# Mutating an antibody Fv against a bacterial HTH LysR-type domain-containing protein

Target, a bacterial HTH LysR-type domain-containing protein: MEYKTTAKLVIQACDKDLPGVFGHGCVLLLQGIAREHSLNRAAKSMGMAYSKAWRIVNEAEGQLGCKLIERDGARGSTLTPAGERAIAVYEELQADINNVIATKANDLIASIKE

Starting Fv, with heavy (HC) and light (LC) chains each numbered sequentially: VH: QVQLQESGPGLVKPSETLSLTCTVSGFSEGWYFDHWVRQAPGKGLEWLGVISQVGNTYYNTPFTSRLTISVDTSKNQFSLKLSSVTAADTAVYYCARARFDPFGHWGQGTLVTVSS VL: EIVLTQSPDFQSVTPKEKVTITCRASQSSINPPHWYQQKPDQSPKLLIKHGSFLLSGIPSRFSGSGSGTDFTLTINSLEAEDAATYYCQQYSKDSWTFGQGTKLEIK

Predicted complex (target, then binder):
Amino acid sequence: MEYKTTAKLVIQACDKDLPGVFGHGCVLLLQGIAREHSLNRAAKSMGMAYSKAWRIVNEAEGQLGCKLIERDGARGSTLTPAGERAIAVYEELQADINNVIATKANDLIASIKE
Amino acid sequence: QVQLQESGPGLVKPSETLSLTCTVSGFSEGWYFDHWVRQAPGKGLEWLGVISQVGNTYYNTPFTSRLTISVDTSKNQFSLKLSSVTAADTAVYYCARARFDPFGHWGQGTLVTVSS
Amino acid sequence: EIVLTQSPDFQSVTPKEKVTITCRASQSSINPPHWYQQKPDQSPKLLIKHGSFLLSGIPSRFSGSGSGTDFTLTINSLEAEDAATYYCQQYSKDSWTFGQGTKLEIK
């Protein structure tokens, strides 16, 4: 029997008083801001209420301890350099997780019946 | 299958501006950063600078006054300009693309000679 | 700026030997270095990322280790095709730095 195995990466500080996570939803919002120059339009493109999108980004900034977006005058909202690095780091880690799963999952799962 | 290819003049006169373009073909997954690296004949690798998809640049300290890296996302290209060149700037120039760190995709390199 | 110092600069080696190349950072960074192999007239090739993670398709005789400021690349049982120049590279504070390189030749 073949299995489909997936994992979603969530990044959190060890400080349990910090709310939320840095996860895939925040990465999508940040990429949307890079394209649209607006958190509101990025949220709309995802079918997400603006208040939820703001909370997702704000909580991720708290978790990472840095600003991920900023206002850029007439250009609207843009990514900070840390925001760009956060997207890239998240995607790199998720790709490595996916590769480990692709390499090991079927054989390990099959051993359950052994 | 990301492929990178450097192009530009192979010979540049002293005091002029070295100008190169990297053309990227194939599918690029996710967020990426585009780098220039050079290697003088018989010498090691030297990182010059990087540009992000949104145009943010960071330059290696010795080059901050002479180096400009730019991007044209509509052409899937990024470029290097190094002003006021001398014989010390003779090198093979590589472009590279990374998600962030490390450099997973490299061009084949192009030799640029600075000579009268 | 981090300076990466590799040792040795050059080594003449015999096939089947264990070879160790070191990379020392001038200051500590949270980002372990990466290792690249460059053969003559070729572009660098990433072997190991983040200190110890071997890329797919790279022979298992290659390994990386270390922490703090001291890192190593090890080739267990050298093959003739491993003759190349090896570079460590480290990211810190929006800067990427290469070591000066270590050239391996076959005796």

Every structure and binding effect described here was predicted by computation rather than measured.

## 1. HC S52K + R99L

For predicted binding to the target, HC S52K + R99L was very harmful. In the starting design, HC Ser52 in CDR-H2 hydrogen-bonded to target Glu84, and HC Arg99 in CDR-H3 rested against target Glu92. The mutant could not be placed reliably on the target. Lysine complements glutamate in charge but may have been too long to replace serine, while leucine removed a positive charge beside an acidic residue.

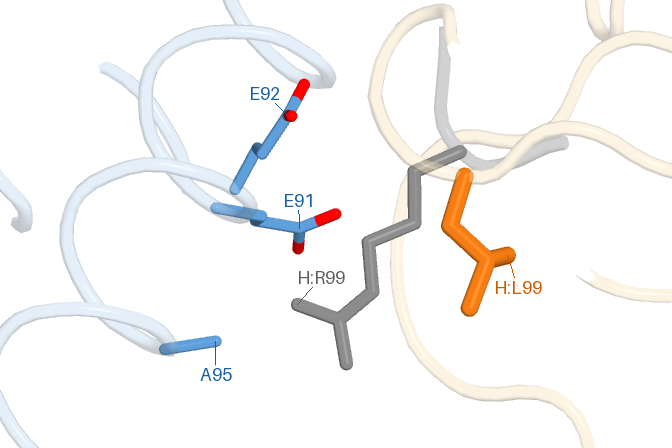
HC R99L overlaid on the earlier pose near target Glu91, Glu92 and Ala95, with the old side chain gray, the new one orange and target residues blue. These views use one predicted model apiece and draw its polar contacts as dashes; only those that persist from model to model count as bonds in the text.

## 2. HC F33K + R99Y

The HC F33K + R99Y mutant was predicted to engage the target far less strongly than the current lead, still the starting design. HC Phe33 in CDR-H1 had lain against target Glu84 and Ala88. No dependable pose emerged. A flexible, charged lysine is plausibly a poor substitute for a flat ring, although either mutation could have caused the loss.

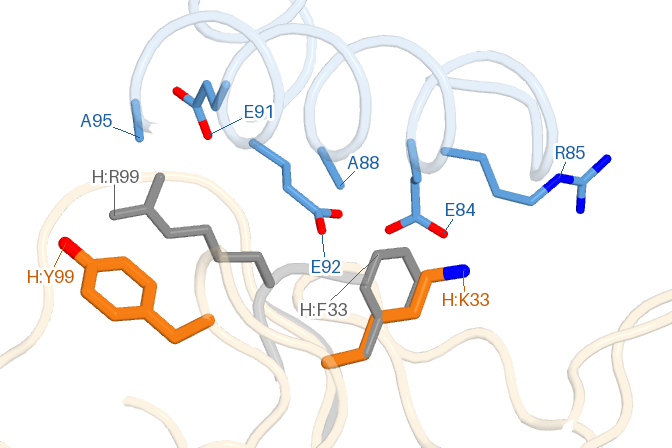
HC F33K + R99Y overlaid on the earlier pose near target Glu84, Ala88 and Glu92.

## 3. HC N56K + R99N

Computationally, the binder carrying HC N56K + R99N bound much less favorably than the current lead. The mutations replaced HC Asn56, a CDR-H2 hydrogen-bond partner of target Glu84, and shortened the side chain that had reached target Glu92. The resulting complex was too uncertain to show new contacts.

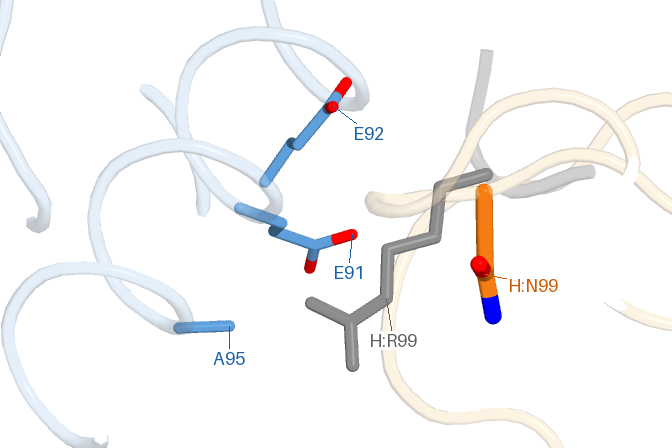
HC R99N superimposed on the earlier pose beside target Glu91, Glu92 and Ala95.

## 4. HC N56T + R99N

HC N56T + R99N severely harmed predicted binding, and again no trustworthy pose resulted. Threonine is small and can donate a hydrogen bond, as HC Asn56 did to target Glu84, so it was a milder replacement than lysine. Because this mutant and the previous one shared HC R99N, neither revealed what position 56 tolerated.

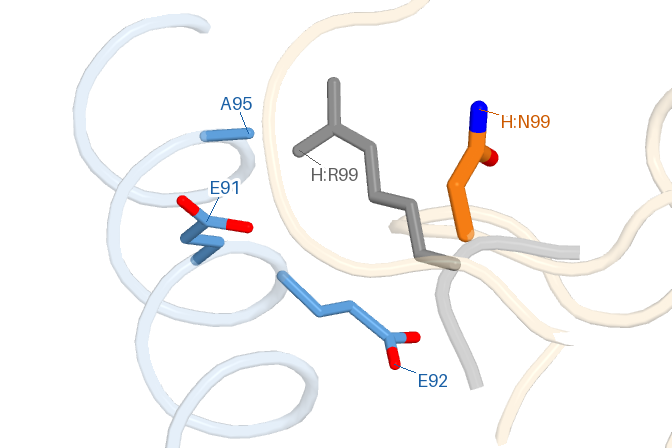
HC R99N laid over the earlier pose, with target Glu91, Glu92 and Ala95.

## 5. HC S52R + F100T

The HC S52R + F100T mutant engaged the target far more weakly than the current lead in the prediction. HC Phe100 in CDR-H3 had covered target Arg85, Ala88 and Val89 along one helix. Threonine offers much less nonpolar surface, and arginine may have crowded the serine's site beside target Glu84. Without a reliable pose, both explanations remained inferences.

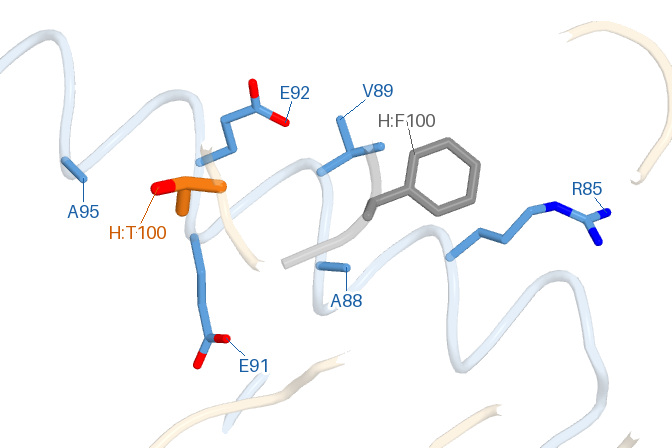
HC F100T overlaid on the earlier pose near target Arg85, Ala88 and Val89.

## 6. HC R99N

In the calculation, the binder carrying only HC R99N bound much less favorably than the current lead and had no well-defined position on the target. In this background, arginine's reach or positive charge apparently mattered near target Glu92. This mutation alone could have accounted for the losses in mutants 3 and 4.

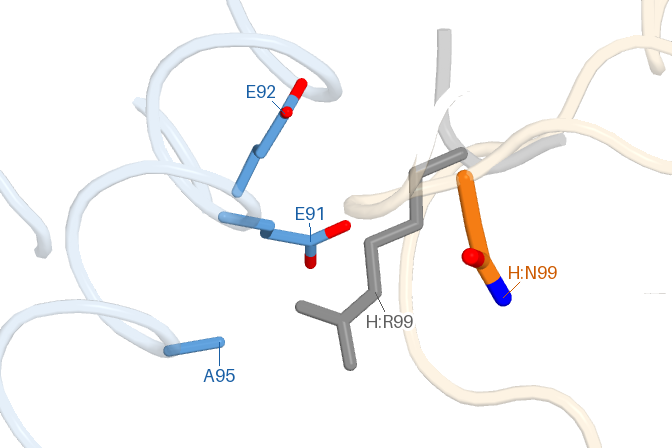
HC R99N placed on the earlier pose next to target Glu91, Glu92 and Ala95.

## 7. HC W31Y + R99F

For modelled binding, HC W31Y + R99F was very damaging. HC Trp31 in CDR-H1 had nestled among target Gln31, Ala34, Leu79, Glu84, Ile87 and Ala88, with a backbone hydrogen bond to target Glu91. Tyrosine's smaller ring probably could not span that patch, but the mutant's pose was uncertain, and HC Arg99 had also been replaced.

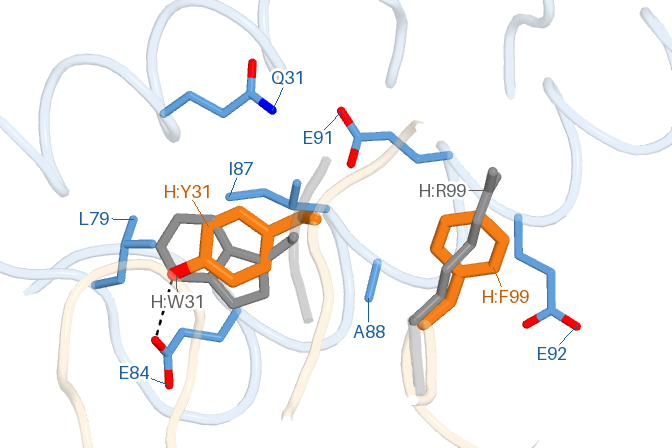
HC W31Y + R99F with target Gln31, Leu79, Glu84, Ile87 and Glu92.

## 8. HC F33G

The HC F33G mutant was computed to hold the target far less strongly than the current lead, and it gave no convincing complex. This single change showed that HC Phe33 mattered. Glycine removed the ring that had met target Glu84 and Ala88, and it may also have loosened the loop.

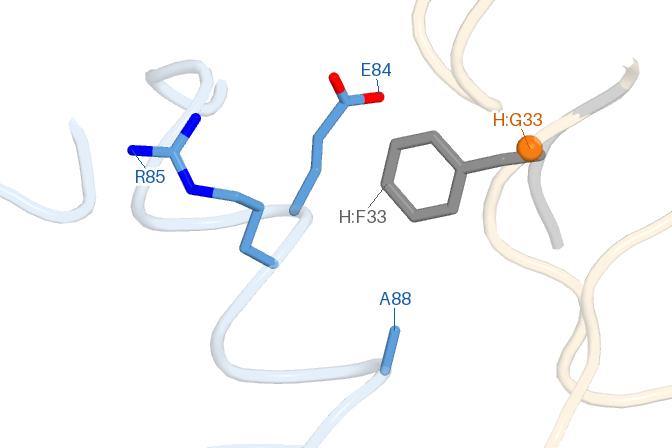
HC F33G overlaid on the earlier pose near target Glu84, Arg85 and Ala88.

## 9. HC P102Y

Computationally, the binder carrying HC P102Y bound far more favorably than the starting design and became the current lead. HC Pro102 in CDR-H3 had only grazed target Glu92, whereas tyrosine both lay against it and hydrogen-bonded to it. The pairing likely worked because a ring can cover glutamate's nonpolar stem while a hydroxyl donates to its carboxylate. The gain came even though HC Phe100 lost its packing with target Ala88, and HC Asp101 now sat close to the similarly negative target Glu92.

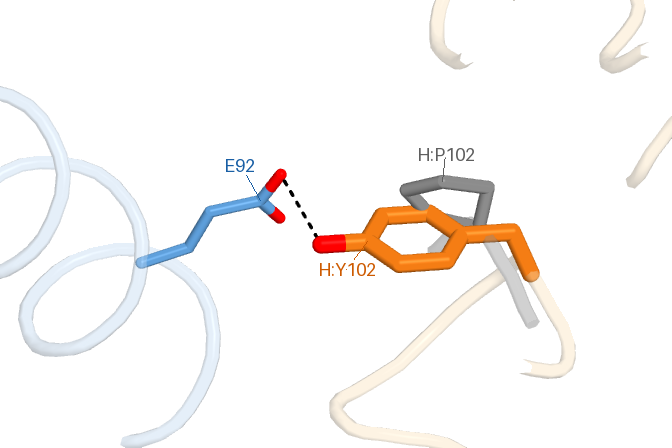
HC P102Y beside target Glu92.

## 10. HC G30Y + V54F

Added to the current lead, HC G30Y + V54F was highly detrimental to predicted binding. HC Gly30 in CDR-H1 had brushed target Glu91, and HC Val54 in CDR-H2 had leaned on target Glu84. One or both rings may have been too bulky, but there was no dependable pose in which to check.

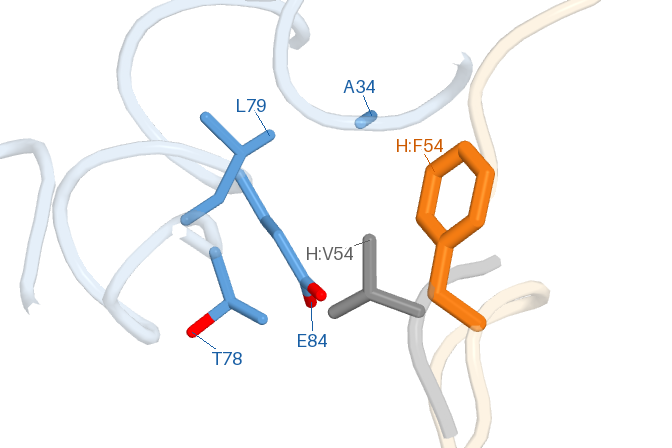
HC V54F with target Ala34, Thr78, Leu79 and Glu84.

## 11. HC V54Y + Y58D

The HC V54Y + Y58D mutant was predicted to engage the target less strongly than the current lead. HC Tyr54 settled against target Ala34 instead of Glu84. Also in CDR-H2, HC Tyr58 had lightly touched target Pro81, while aspartate made no lasting contact. HC Phe100 gained packing with target Val89, and HC Asp101 was no longer close to target Glu92, but the CDR-H2 losses apparently outweighed these changes.

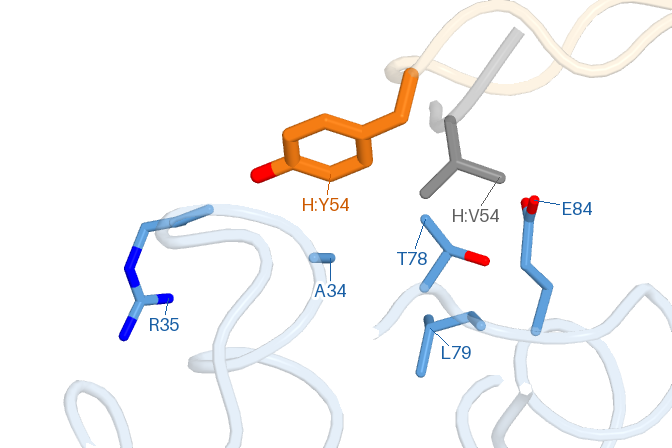
HC V54Y with target Ala34, Arg35, Leu79 and Glu84.

## 12. HC G30A

In the model, the binder carrying HC G30A bound unfavorably compared with the current lead. Alanine kept the faint contact with target Glu91 and added one with target Gln31, but neighboring HC Trp31 lost the hydrogen bond it made to target Glu84 in the current lead. Glycine's backbone freedom may have helped to position the tryptophan.

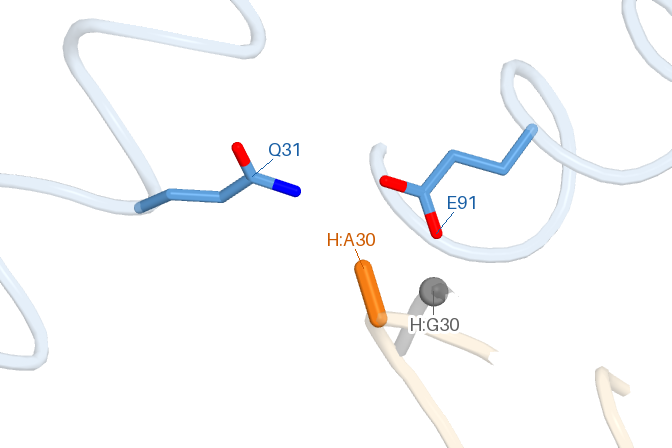
HC G30A near target Gln31 and Glu91.

## 13. HC S52R + R99Y

For predicted binding, HC S52R + R99Y was harmful, and the antibody adopted a different pose. HC Arg52 found no stable partner to replace serine's hydrogen bond with target Glu84. In the current lead, HC Arg99 lay along target Glu92 and hydrogen-bonded to the backbone of target Glu91, whereas tyrosine merely skimmed target Lys67. Offering target Glu84 a positive charge had not produced a salt bridge.

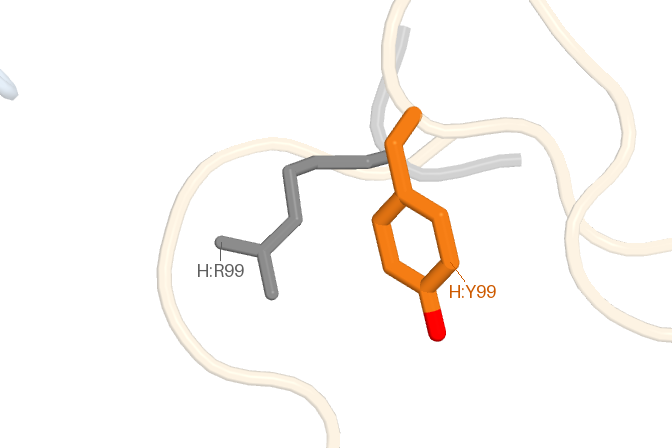
HC R99Y with the old binder overlaid on the new pose and no target residue near enough to draw.

## 14. HC W31Y + R99T

The HC W31Y + R99T mutant had far weaker computed binding than the current lead. HC Tyr31 kept the hydrogen bonds to target Glu84 and Glu91 and the packing with Leu79, Glu84 and Ile87, but no longer packed against target Gln31, Ala34 or Ala88. HC Thr99 only grazed target Ala88 and Glu92, giving up arginine's hydrogen bond and packing. Both smaller side chains may have contributed to the decline.

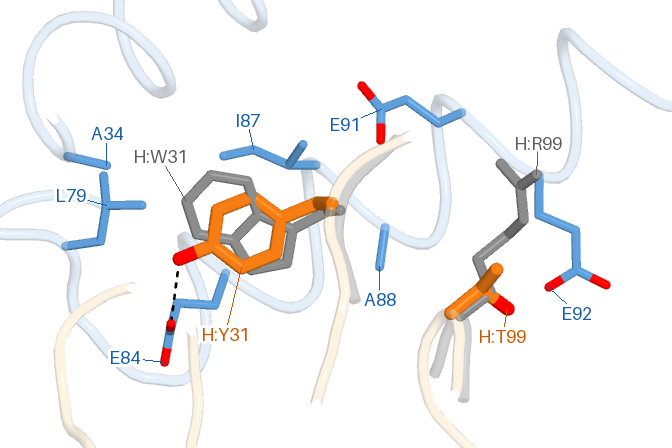
HC W31Y + R99T with target Ala34, Leu79, Glu84, Ala88 and Glu92.

## 15. HC R99N + D101L

Computationally, the binder carrying HC R99N + D101L bound favorably compared with the current lead and replaced it, retaining HC P102Y. HC Asn99 traded arginine's contacts for a hydrogen bond to target Glu92. HC Leu101, also in CDR-H3, made no persistent target contact, but it removed aspartate's negative charge from beside that glutamate.

HC R99N alone had been very damaging in the starting design. Perhaps arginine became dispensable once HC Tyr102 held target Glu92 and there was no HC Asp101 charge to offset. The two new mutations were not tested separately in this background, so the gain belonged to the pair.

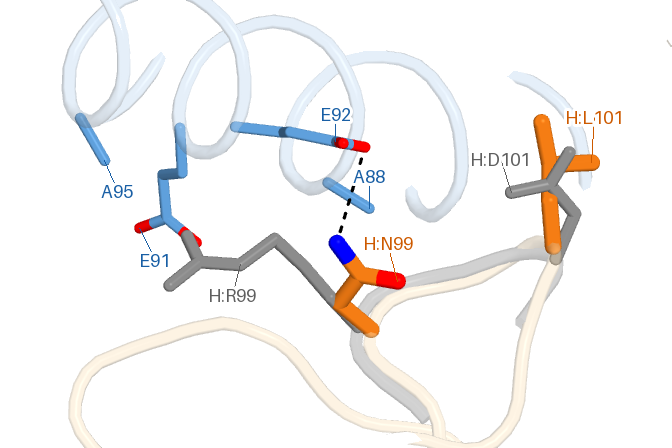
HC R99N + D101L near target Ala88, Glu91, Glu92 and Ala95.

## 16. HC S52R + F100I

For modelled binding, HC S52R + F100I was very harmful relative to the current lead and left the pose unresolved. HC Ser52 had hydrogen-bonded to target Glu84, and HC Phe100 had rested on target Arg85 and Val89. Branched isoleucine may not have reproduced the ring's flat surface, though arginine at HC position 52 could equally have been responsible.

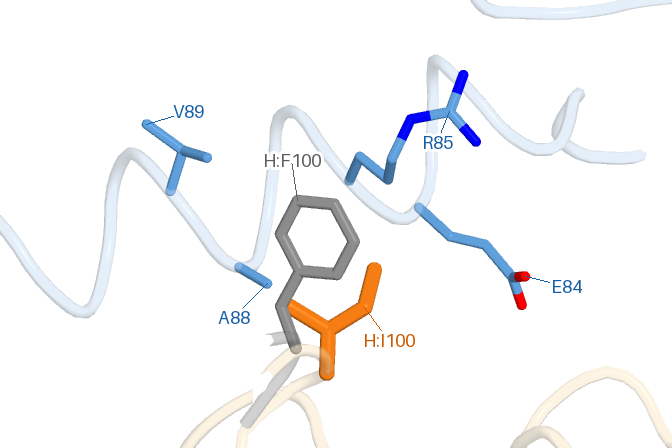
HC F100I with target Glu84, Arg85, Ala88 and Val89.

## The final design and what the target wants

The best design was mutant 15, carrying HC R99N + D101L + P102Y. Its predicted binding was far better than that of the starting design, and its interface was modelled with confidence.

Final sequence: VH: QVQLQESGPGLVKPSETLSLTCTVSGFSEGWYFDHWVRQAPGKGLEWLGVISQVGNTYYNTPFTSRLTISVDTSKNQFSLKLSSVTAADTAVYYCARANFLYFGHWGQGTLVTVSS VL: EIVLTQSPDFQSVTPKEKVTITCRASQSSINPPHWYQQKPDQSPKLLIKHGSFLLSGIPSRFSGSGSGTDFTLTINSLEAEDAATYYCQQYSKDSWTFGQGTKLEIK

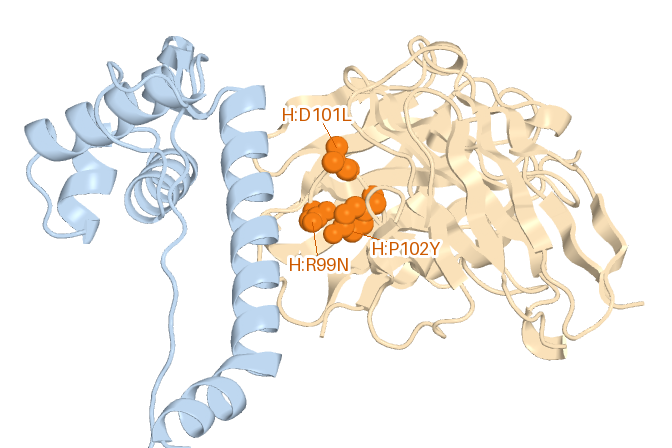
The whole final complex, with the target pale blue, the binder pale orange and the HC R99N + D101L + P102Y side chains as orange spheres.

The predictions favored surrounding two target glutamates with hydrogen-bond donors and close packing. Target Glu84 bonded to HC Trp31, Ser52 and Asn56, made a backbone hydrogen bond with HC Gln53, and was flanked by HC Phe33 and Val54. Target Glu92 bonded to HC Asn99, HC Tyr102 and LC His50, with the tyrosine providing the clearest single gain. Large aromatic side chains covered the nearby surface: HC Trp31 on the patch around target Leu79 and Ile87, and HC Phe100 on target Arg85 and Val89. Salt bridges, never tested by mutation, joined LC Lys49 to target Glu92 and Asp96, and LC Asp94 to target Arg85.

The predictions also favored keeping glycine at HC 30 and the ring at HC 33. On the weaker evidence of paired mutations, they disfavored long cations at HC 52, bulky rings at HC 54, smaller side chains at HC 31 and 100, and an acid at HC 101. The preference at HC 99 depended on its neighbors: replacing arginine succeeded only with asparagine, alongside HC Leu101 and Tyr102.